# Reading an antibody interface on a Psychroflexus SPOR protein

The target is a SPOR domain-containing protein from Psychroflexus: MMLKKLFILSFLILFSTLSGWAQKLSAGELNTIDKLIAVKHDLESNNELKTTYKLQIFSGSLEEAEENQQKLESLQLELTSKIIYQTPNYKVWVGSFRNRIQADRAYQKIKSEYPNTLIIRPGK

The starting binder is an antibody Fv: VH: EVKLVESGGGLVQPGGSLRLACATSGFTFSRFMMSWVRQPPGKALEWLGFILPEALGDTTEYSASVKGRFTISRDNSQSSLYLQMNTLRAEDSATYYCARDKSGLPDNFAYWGQGTLVTVSA VL: DIVMTQSPSSLAVSAGEKVTMNCKSSQSLIDDEDGKNYLAWYQQKPGQSPKLLIYWASNRLSGVPDRFTGSGSGTDFALTISSVQAEDLAVYYCKQNLDLTTFGGGTKLEIK

A model of the two together, with the target as the first chain:
């Protein structure tokens, strides 16, 4: 996290110093650009870190949820899961994916065993 | 045989506190969601809240009528459910029931205790 | 919050008569994932704890007499007793558990 912010700042500094024509930007304009970039990054990071895509492979009783979780683990796909409760059901949620494409790829790995999987984004 | 037995009811003054217990037997308590329900004399049943099984961290949810004043807890090693009631009011006077809660399956509040009476009066 | 409304608040019938009591929810009780109605009916005889009769709107719990029939879907539900017996004297409650849990106000059944 911190290393990426330092890299972005370094790139912007290098960009501004390498532009001969653009070297006439005032210190105030560069400061404003830096603030806007920081605000945009903070908003994007905060939103993306709070919500991720998950695969819902089961909804029903606690016993069945545990059976489905155990079945998933037996596939040895290095996918994490947890059991949660949303009235009226216990549900099994698999993984935490930053985008839909990653979730879709994970679904393809389990599709034969869990054909009715839902791809969800809780809290959005 | 599934058994639920409430205790701890009695007479209490407004603004006081009371702790109810529900002793259970005949099932693996820690595996079940549990609920508290109350019924004022001559009035309808009112759900108060639930507590999730141990595997889900004993997480609780409450009705709006008691949220912030009542706390549900469980002692899984003693197979016991509790209701801590604070800042009691006259309208909290009721018979209090514990019930085994099981969402998503046919056995939805099929087992109830006999109830314990709470009277809040000056 | 899902509001549950029962009607009538009370009724009286002779033994052997058919009765129907109603329960209405402020929103649909159908769970989109399993298609089931999360509506239950309870019987509470005088001085007793509630007893579950019907779950998923129309499924009788084992041991409940055939004269008890649950019906309806979505927001409108009914409990019918085809031939009322003396022991059916009770208050009947509907309950939703699609979104937390809410009981209706009850219907008191009296036998003339």
């Amino acid at each position: 996290m911190m290393l990426k912010k330092l890299f972005i700042l370094s790139f912007l500094i290098l960009f501004s110093t390498l532009s001969g024509w653009a070297q006439k930007l005032s210190a105030g304009e560069l400061n404003t650009i830096d603030k806007l970039i920081a605000v945009k990054h903070d908003l994007e990071s905060n939103n993306e870190l709070k919500t991720t895509y998950k695969l819902q492979i089961f909804s029903g009783s606690l016993e069945e949820a545990e059976e489905n979780q155990q079945k998933l683990e037996s596939l040895q796909l290095e996918l994490t899961s947890k059991i949660i409760y949303q009235t009226p059901n216990y549900k099994v949620w698999v993984g935490s994916f930053r985008n839909r494409i990653q979730a879709d790829r994970a679904y393809q790995k389990i599709k034969s065993e869990y054909p009715n999987t839902l791809i969800i984004r809780p809290g959005k | 045989e599934v058994k639920l037995v409430e205790s701890g009811g009695g007479l209490v003054q407004p603004g006081g506190s009371l702790r109810l217990a529900c002793a259970t037997s005949g099932f693996t308590f820690s595996r079940f969601m549990m609920s508290w329900v109350r019924q004022p004399p001559g009035k309808a049943l009112e759900w108060l809240g639930f507590i999730l099984p141990e595997a889900l961290g004993d997480t609780t949810e409450y009705s709006a009528s008691v949220k912030g004043r009542f706390t549900i807890s469980r002692d899984n090693s003693q197979s016991s459910l509790y209701l801590q009631m604070n800042t009691l009011r006259a309208e909290d006077s009721a018979t209090y029931y514990c019930a085994r809660d099981k969402s998503g399956l046919p056995d939805n509040f099929a087992y109830w205790g006999q109830g314990t009476l709470v009277t809040v009066s000056a | 919050d899902i509001v549950m409304t029962q009607s009538p608040s009370s009724l009286a019938v002779s033994a052997g008569e058919k009765v129907t009591m109603n329960c209405k929810s402020s929103q649909s009780l159908i769970d989109d994932e399993d298609g089931k109605n999360y509506l239950a009916w309870y019987q509470q005889k005088p001085g007793q704890s509630p007893k579950l009769l019907i779950y998923w709107a129309s499924n009788r719990l084992s041991g409940v007499p055939d004269r008890f029939t649950g019906s309806g879907s979505g927001t409108d539900f009914a409990l019918t007793i085809s031939s009322v017996q003396a022991e059916d004297l009770a208050v009947y409650y509907c309950k939703q558990n699609l979104d937390l849990t809410t009981f209706g106000g009850g219907t008191k059944l009296e036998i003339k």

The site is mostly a strand and loop running from target I83 to K91, with L62, E66 and Q69 on a nearby helix. The heavy chain gathers around target Y85 and Y90, while the light chain meets P88, N89 and K91. Numbering is sequential along each chain.

All structures and binding outcomes here are computed, not measured. Each variant is compared with the parent, meaning the best design so far.

## 1. Heavy-chain F50→D + L56→R + K102→R

In CDR-H2, F50 rests against target Y85, and L56 covers I83, I84, Y85 and Y90. K102 in CDR-H3 has no steady contact. Might this variant be expected to bind more poorly?

Yes, poorer binding is expected. The antibody shifts to a different pose, with D50 forming a salt bridge to target R100, R56 lying against target Y107 and I119, and R102 idle. Charged side chains probably suit the original hydrophobic patch badly.

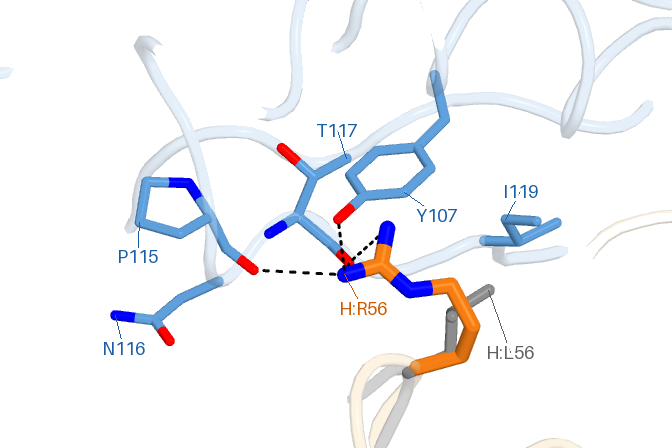
Heavy-chain L56→R near target Y107 and I119, with the old binder laid onto the new pose (old side chain gray, new orange, target blue). Dashes in these pictures mark polar contacts in a single prediction; the text goes by what most predictions agree on, which may be fewer bonds.

## 2. Heavy-chain L52→S + E54→K + G57→D

Of these CDR-H2 residues, only L52 has a steady partner, target Y85. Do the replacements do anything to binding?

Yes, they are predicted to weaken it. None of the new residues holds a contact. Heavy-chain L105 also loses target S61, and light-chain E33 loses target L118. Serine may be too small to cover Y85, though the charge changes could contribute.

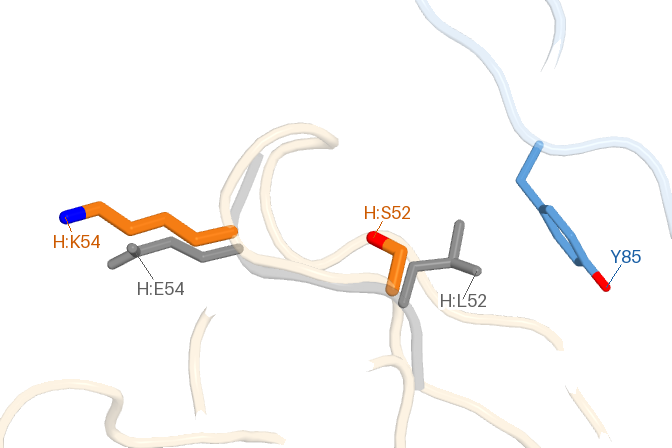
Heavy-chain L52→S + E54→K, with target Y85.

## 3. Heavy-chain P53→L + S103→G + light-chain N97→S

P53 sits against target L62 and Y90. S103 hydrogen-bonds to target Y85 and touches P88, while N97 in CDR-L3 grazes T87 and P88. Hypothetically, would this make the binder worse or better?

Worse, by prediction. The pose changes: L53 meets target Q108, and the backbones of G103 and S97 hydrogen-bond to target R105. Trading away a rigid proline and adding a flexible glycine may loosen the loops that fit the original site.

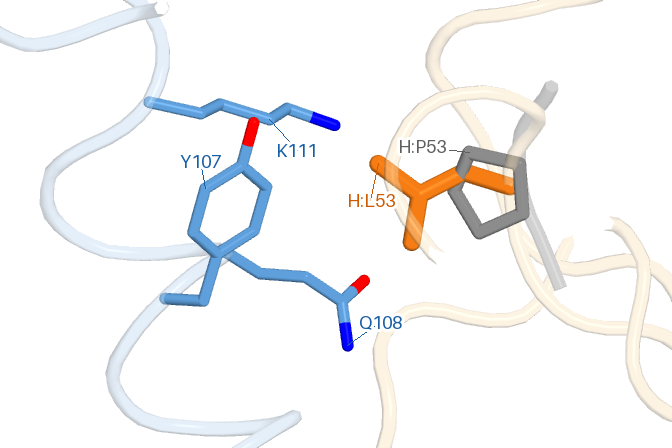
Heavy-chain P53→L near target Y107, Q108 and K111, with the old binder laid onto the new pose.

## 4. Heavy-chain P53→Y + light-chain Y38→T + L98→F

P53 touches target L62 and Y90, while Y38 and L98 both lean on target P88. With these replacements, would the binder hold on more firmly?

No, far less firmly, according to the prediction. No reliable bound arrangement emerges. Tyrosine may crowd the proline's niche just as both light-chain contacts with P88 are disturbed.

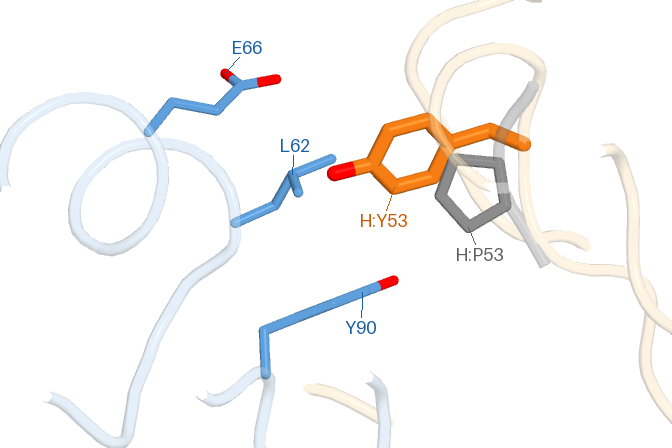
Heavy-chain P53→Y near target L62, E66 and Y90, with the variant laid onto the parent's pose.

## 5. Heavy-chain M33→H + L56→V + light-chain D31→A

M33 in CDR-H1 touches target Y85, L56 spans I83 to Y85 plus Y90, and D31 in CDR-L1 hydrogen-bonds to N89. What is the expected outcome?

Probably diminished binding. H33 keeps Y85, but V56 reaches only I83 and Y90, and A31 loses the hydrogen bond. Contacts with target S61 and L118 also lapse. The shorter side chains at 56 and 31 likely leave gaps.

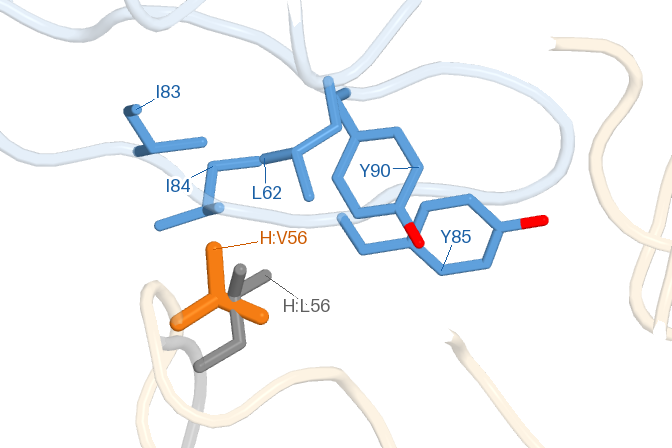
Heavy-chain L56→V, with target I83, I84, Y85 and Y90.

## 6. Heavy-chain L105→Q

L105 in CDR-H3 lies against target S61. How is predicted binding affected?

Positively, and this variant becomes the parent. Q105 still touches S61. Heavy-chain S103 gains a hydrogen bond to the backbone of target P88, while light-chain L98 loses touch with that proline. An amide plausibly suits this polar edge better than leucine does.

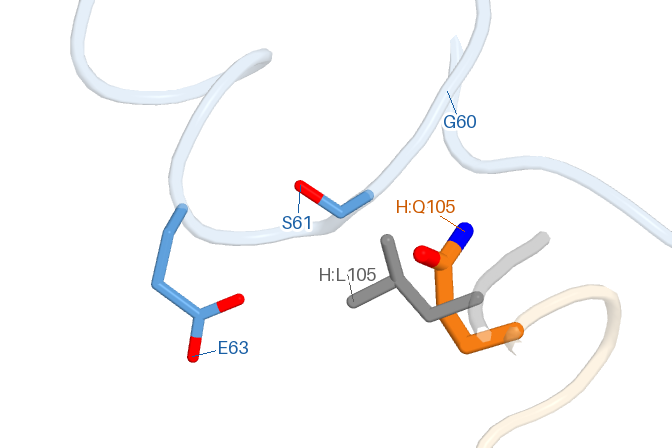
Heavy-chain L105→Q beside target G60, S61 and E63.

## 7. Heavy-chain L52→Y + P53→L + S103→V

L52 touches target Y85, P53 meets L62 and Y90, and S103 hydrogen-bonds to Y85 and the P88 backbone. Might this variant be expected to bind more poorly?

Yes, far poorer binding is expected, and the complex cannot be placed with confidence. Valine lacks serine's hydroxyl, and the larger CDR-H2 residues may crowd the target's tyrosines.

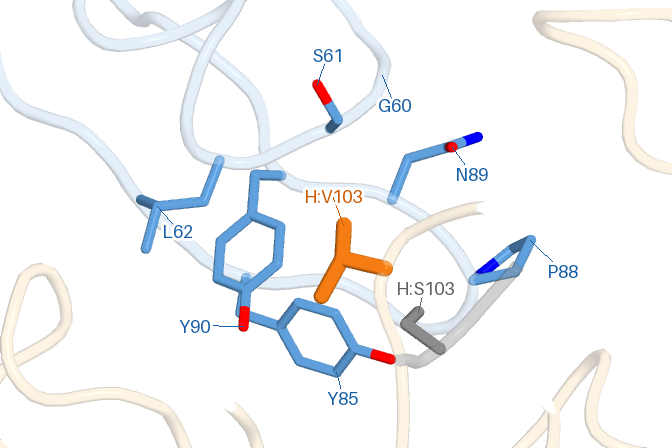
Heavy-chain S103→V near target Y85, P88 and Y90, with the variant laid onto the parent's pose.

## 8. Heavy-chain A55→R + D107→Q + light-chain L100→I

A55 in CDR-H2 only brushes target E66, D107 in CDR-H3 has no steady partner, and L100 in CDR-L3 skims target T87. Does this combination do anything to binding?

Yes, it is predicted to strengthen it, and all three replacements carry forward. R55 forms a salt bridge with target E66 and a hydrogen bond to Q69. Q107 hydrogen-bonds to target Y85 and T87, while I100 holds no contact. Heavy-chain P106 settles against target Y85 and Y90 as S103 gives up its contacts. The longer polar side chains seem to reach partners their predecessors could not, but neither is tested alone.

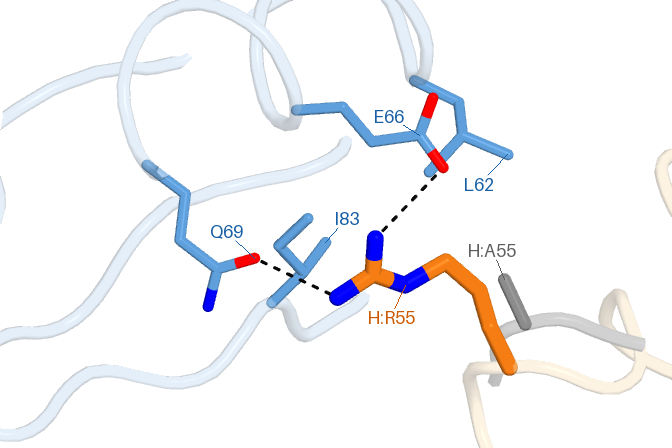
Heavy-chain A55→R, with target L62, E66, Q69 and I83.

## 9. Heavy-chain L56→M + light-chain Y38→W + L98→H

L56 covers target I83, I84, Y85 and Y90. Y38 touches target P88, as does L98 again in this parent. Hypothetically, would the binder be worse or better?

Worse, the model suggests. W38 keeps P88, but H98 only grazes it and M56 loses Y85. Heavy-chain P106 leaves both tyrosines, and Q107 loses its bond to Y85. Heavy-chain R55 gains target L62, apparently too little to offset the looser fit around Y85.

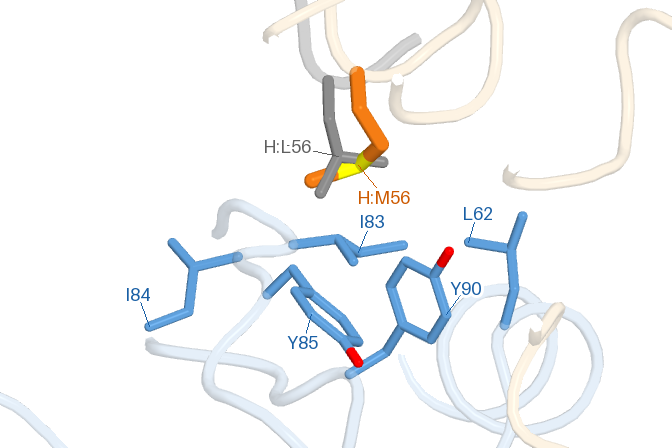
Heavy-chain L56→M, with target I83, I84, Y85 and Y90.

## 10. Light-chain N37→I

N37 in CDR-L1 has no steady target contact. With isoleucine here, would the binder hold on more firmly?

No, it is predicted to hold about as firmly as before, so the parent stays. I37 finds no partner either, which probably explains the indifference.

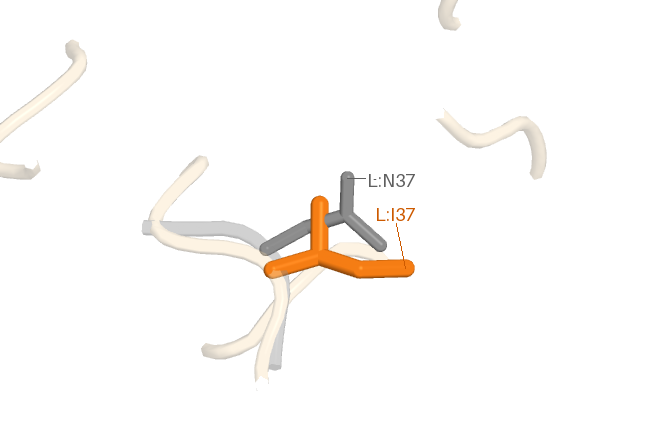
Light-chain N37→I, with no target residue close enough to draw.

## 11. Heavy-chain M33→F + R55→S + L56→Y

M33 touches target Y85, R55 binds E66 and Q69, and L56 lies across the hydrophobic strand. What is the expected outcome?

Probably much diminished binding, with no dependable pose. Serine cannot make arginine's salt bridge, and the added aromatic rings may overfill the space around Y85.

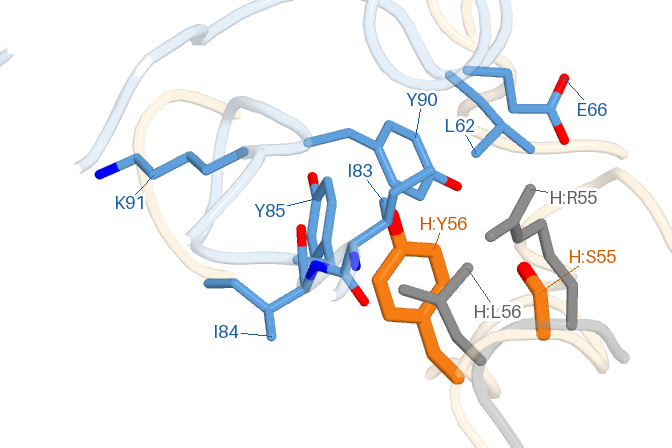
Heavy-chain R55→S + L56→Y near target E66, I83, Y85 and Y90, with the variant laid onto the parent's pose.

## 12. Heavy-chain L56→I + light-chain E33→T + L98→Y

L56 covers target I83 to Y85 and Y90, and L98 touches P88. E33 in CDR-L1 forms a salt bridge with target K91 and hydrogen bonds to Q56 and S59. How is predicted binding affected?

Negatively. T33 loses all those links, and Y98 merely skims T87 and P88. Like valine, I56 keeps only I83 and Y90, suggesting that branching near the backbone fits poorly here. Losing the charge at light-chain 33 may matter as much.

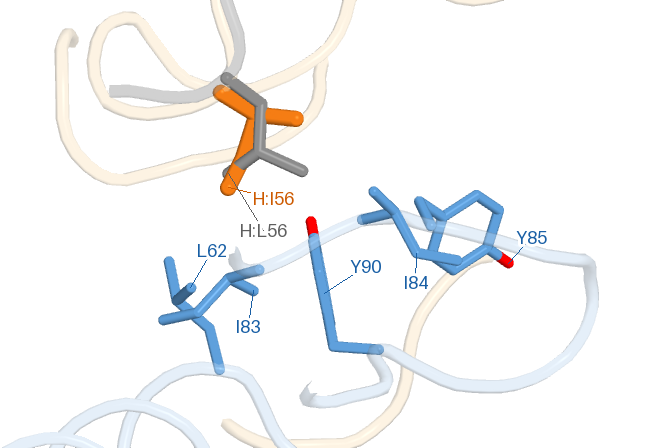
Heavy-chain L56→I, with target I83, I84, Y85 and Y90.

## 13. Heavy-chain P106→W

P106 in CDR-H3 nestles against target Y85 and Y90. Might this variant be expected to bind more poorly?

Yes, much poorer binding is expected, and no trustworthy complex forms. This replacement is enough on its own. Tryptophan is probably too large, and the loop may also need proline's rigidity.

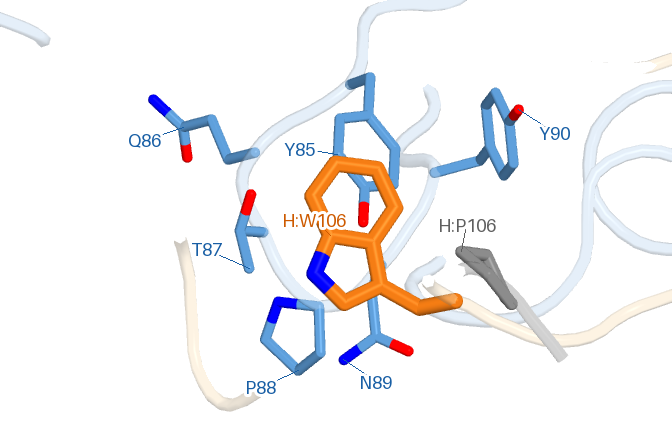
Heavy-chain P106→W near target Y85, P88 and Y90, with the variant laid onto the parent's pose.

## 14. Heavy-chain F50→L + Q107→M + light-chain Y38→L

F50 touches target Y85, Q107 hydrogen-bonds to Y85 and T87, and Y38 leans on P88. Do these replacements do anything to binding?

Yes, they are predicted to weaken it greatly. L50 loses Y85, and M107 hardly reaches it. L38 keeps P88, and light-chain E33 gains a hydrogen bond to target N89. The likely cost is depriving Y85 of both an aromatic neighbour and a polar partner.

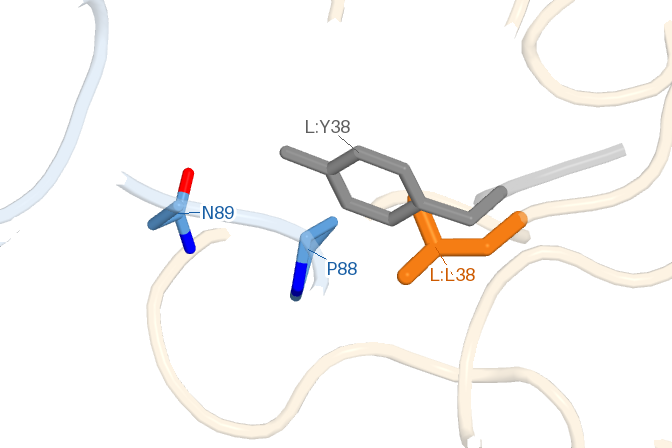
Light-chain Y38→L beside target P88 and N89.

## 15. Heavy-chain G57→D + D101→E + light-chain N97→H

G57 and D101 have no steady contacts, and N97 only grazes target T87 and P88. Hypothetically, would the binder be worse or better?

Better, by prediction, and all three replacements are kept. H97 now rests against P88, plausibly because its flat ring suits proline. D57 and E101 still lack partners, so contacts cannot explain any part they play. G57→D also appeared in variant 2, so it guarantees no gain.

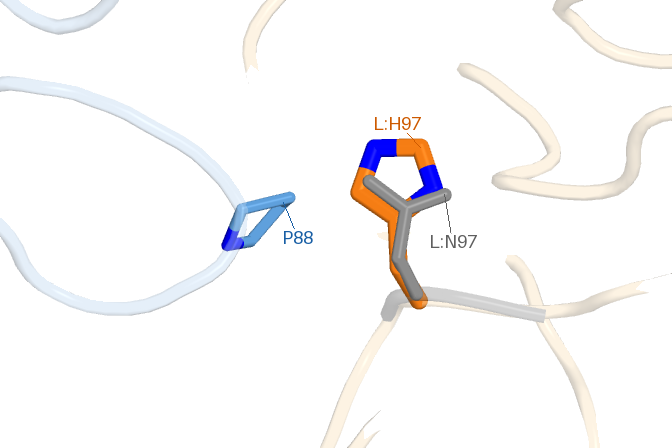
Light-chain N97→H beside target P88.

## What this target wants

Variant 15 is the best design overall, predicted to bind far better than the start through a confidently modelled interface. It carries heavy-chain A55→R + G57→D + D101→E + L105→Q + D107→Q and light-chain N97→H + L100→I.

Its sequence is: VH: EVKLVESGGGLVQPGGSLRLACATSGFTFSRFMMSWVRQPPGKALEWLGFILPERLDDTTEYSASVKGRFTISRDNSQSSLYLQMNTLRAEDSATYYCAREKSGQPQNFAYWGQGTLVTVSA VL: DIVMTQSPSSLAVSAGEKVTMNCKSSQSLIDDEDGKNYLAWYQQKPGQSPKLLIYWASNRLSGVPDRFTGSGSGTDFALTISSVQAEDLAVYYCKQHLDITTFGGGTKLEIK

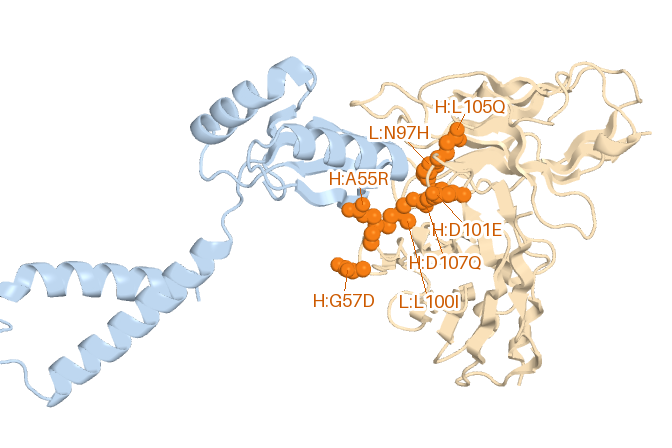
The final complex, with the target pale blue, the binder pale orange and the side chains that differ from the start as orange spheres.

The predictions favor a snug hydrophobic fit around target Y85 and Y90, supplied by heavy-chain M33, F50, L52, P53, L56 and P106. They also favor an amide at heavy-chain 107 to hydrogen-bond with Y85, and glutamine over leucine at heavy-chain 105.

Around that core, the favored design matches charges. Heavy-chain R31 and R55 pair with target E66, and light-chain E33 pairs with target K91. The rings of light-chain Y38 and H97 meet target P88, while Y38 and light-chain D34 hydrogen-bond to N89.

The predictions argue against charges or extra bulk in the core, replacing heavy-chain P53 or L56, and stripping away polar partners. Most of that evidence comes from combined replacements, so the firmest single warning is against tryptophan at heavy-chain 106.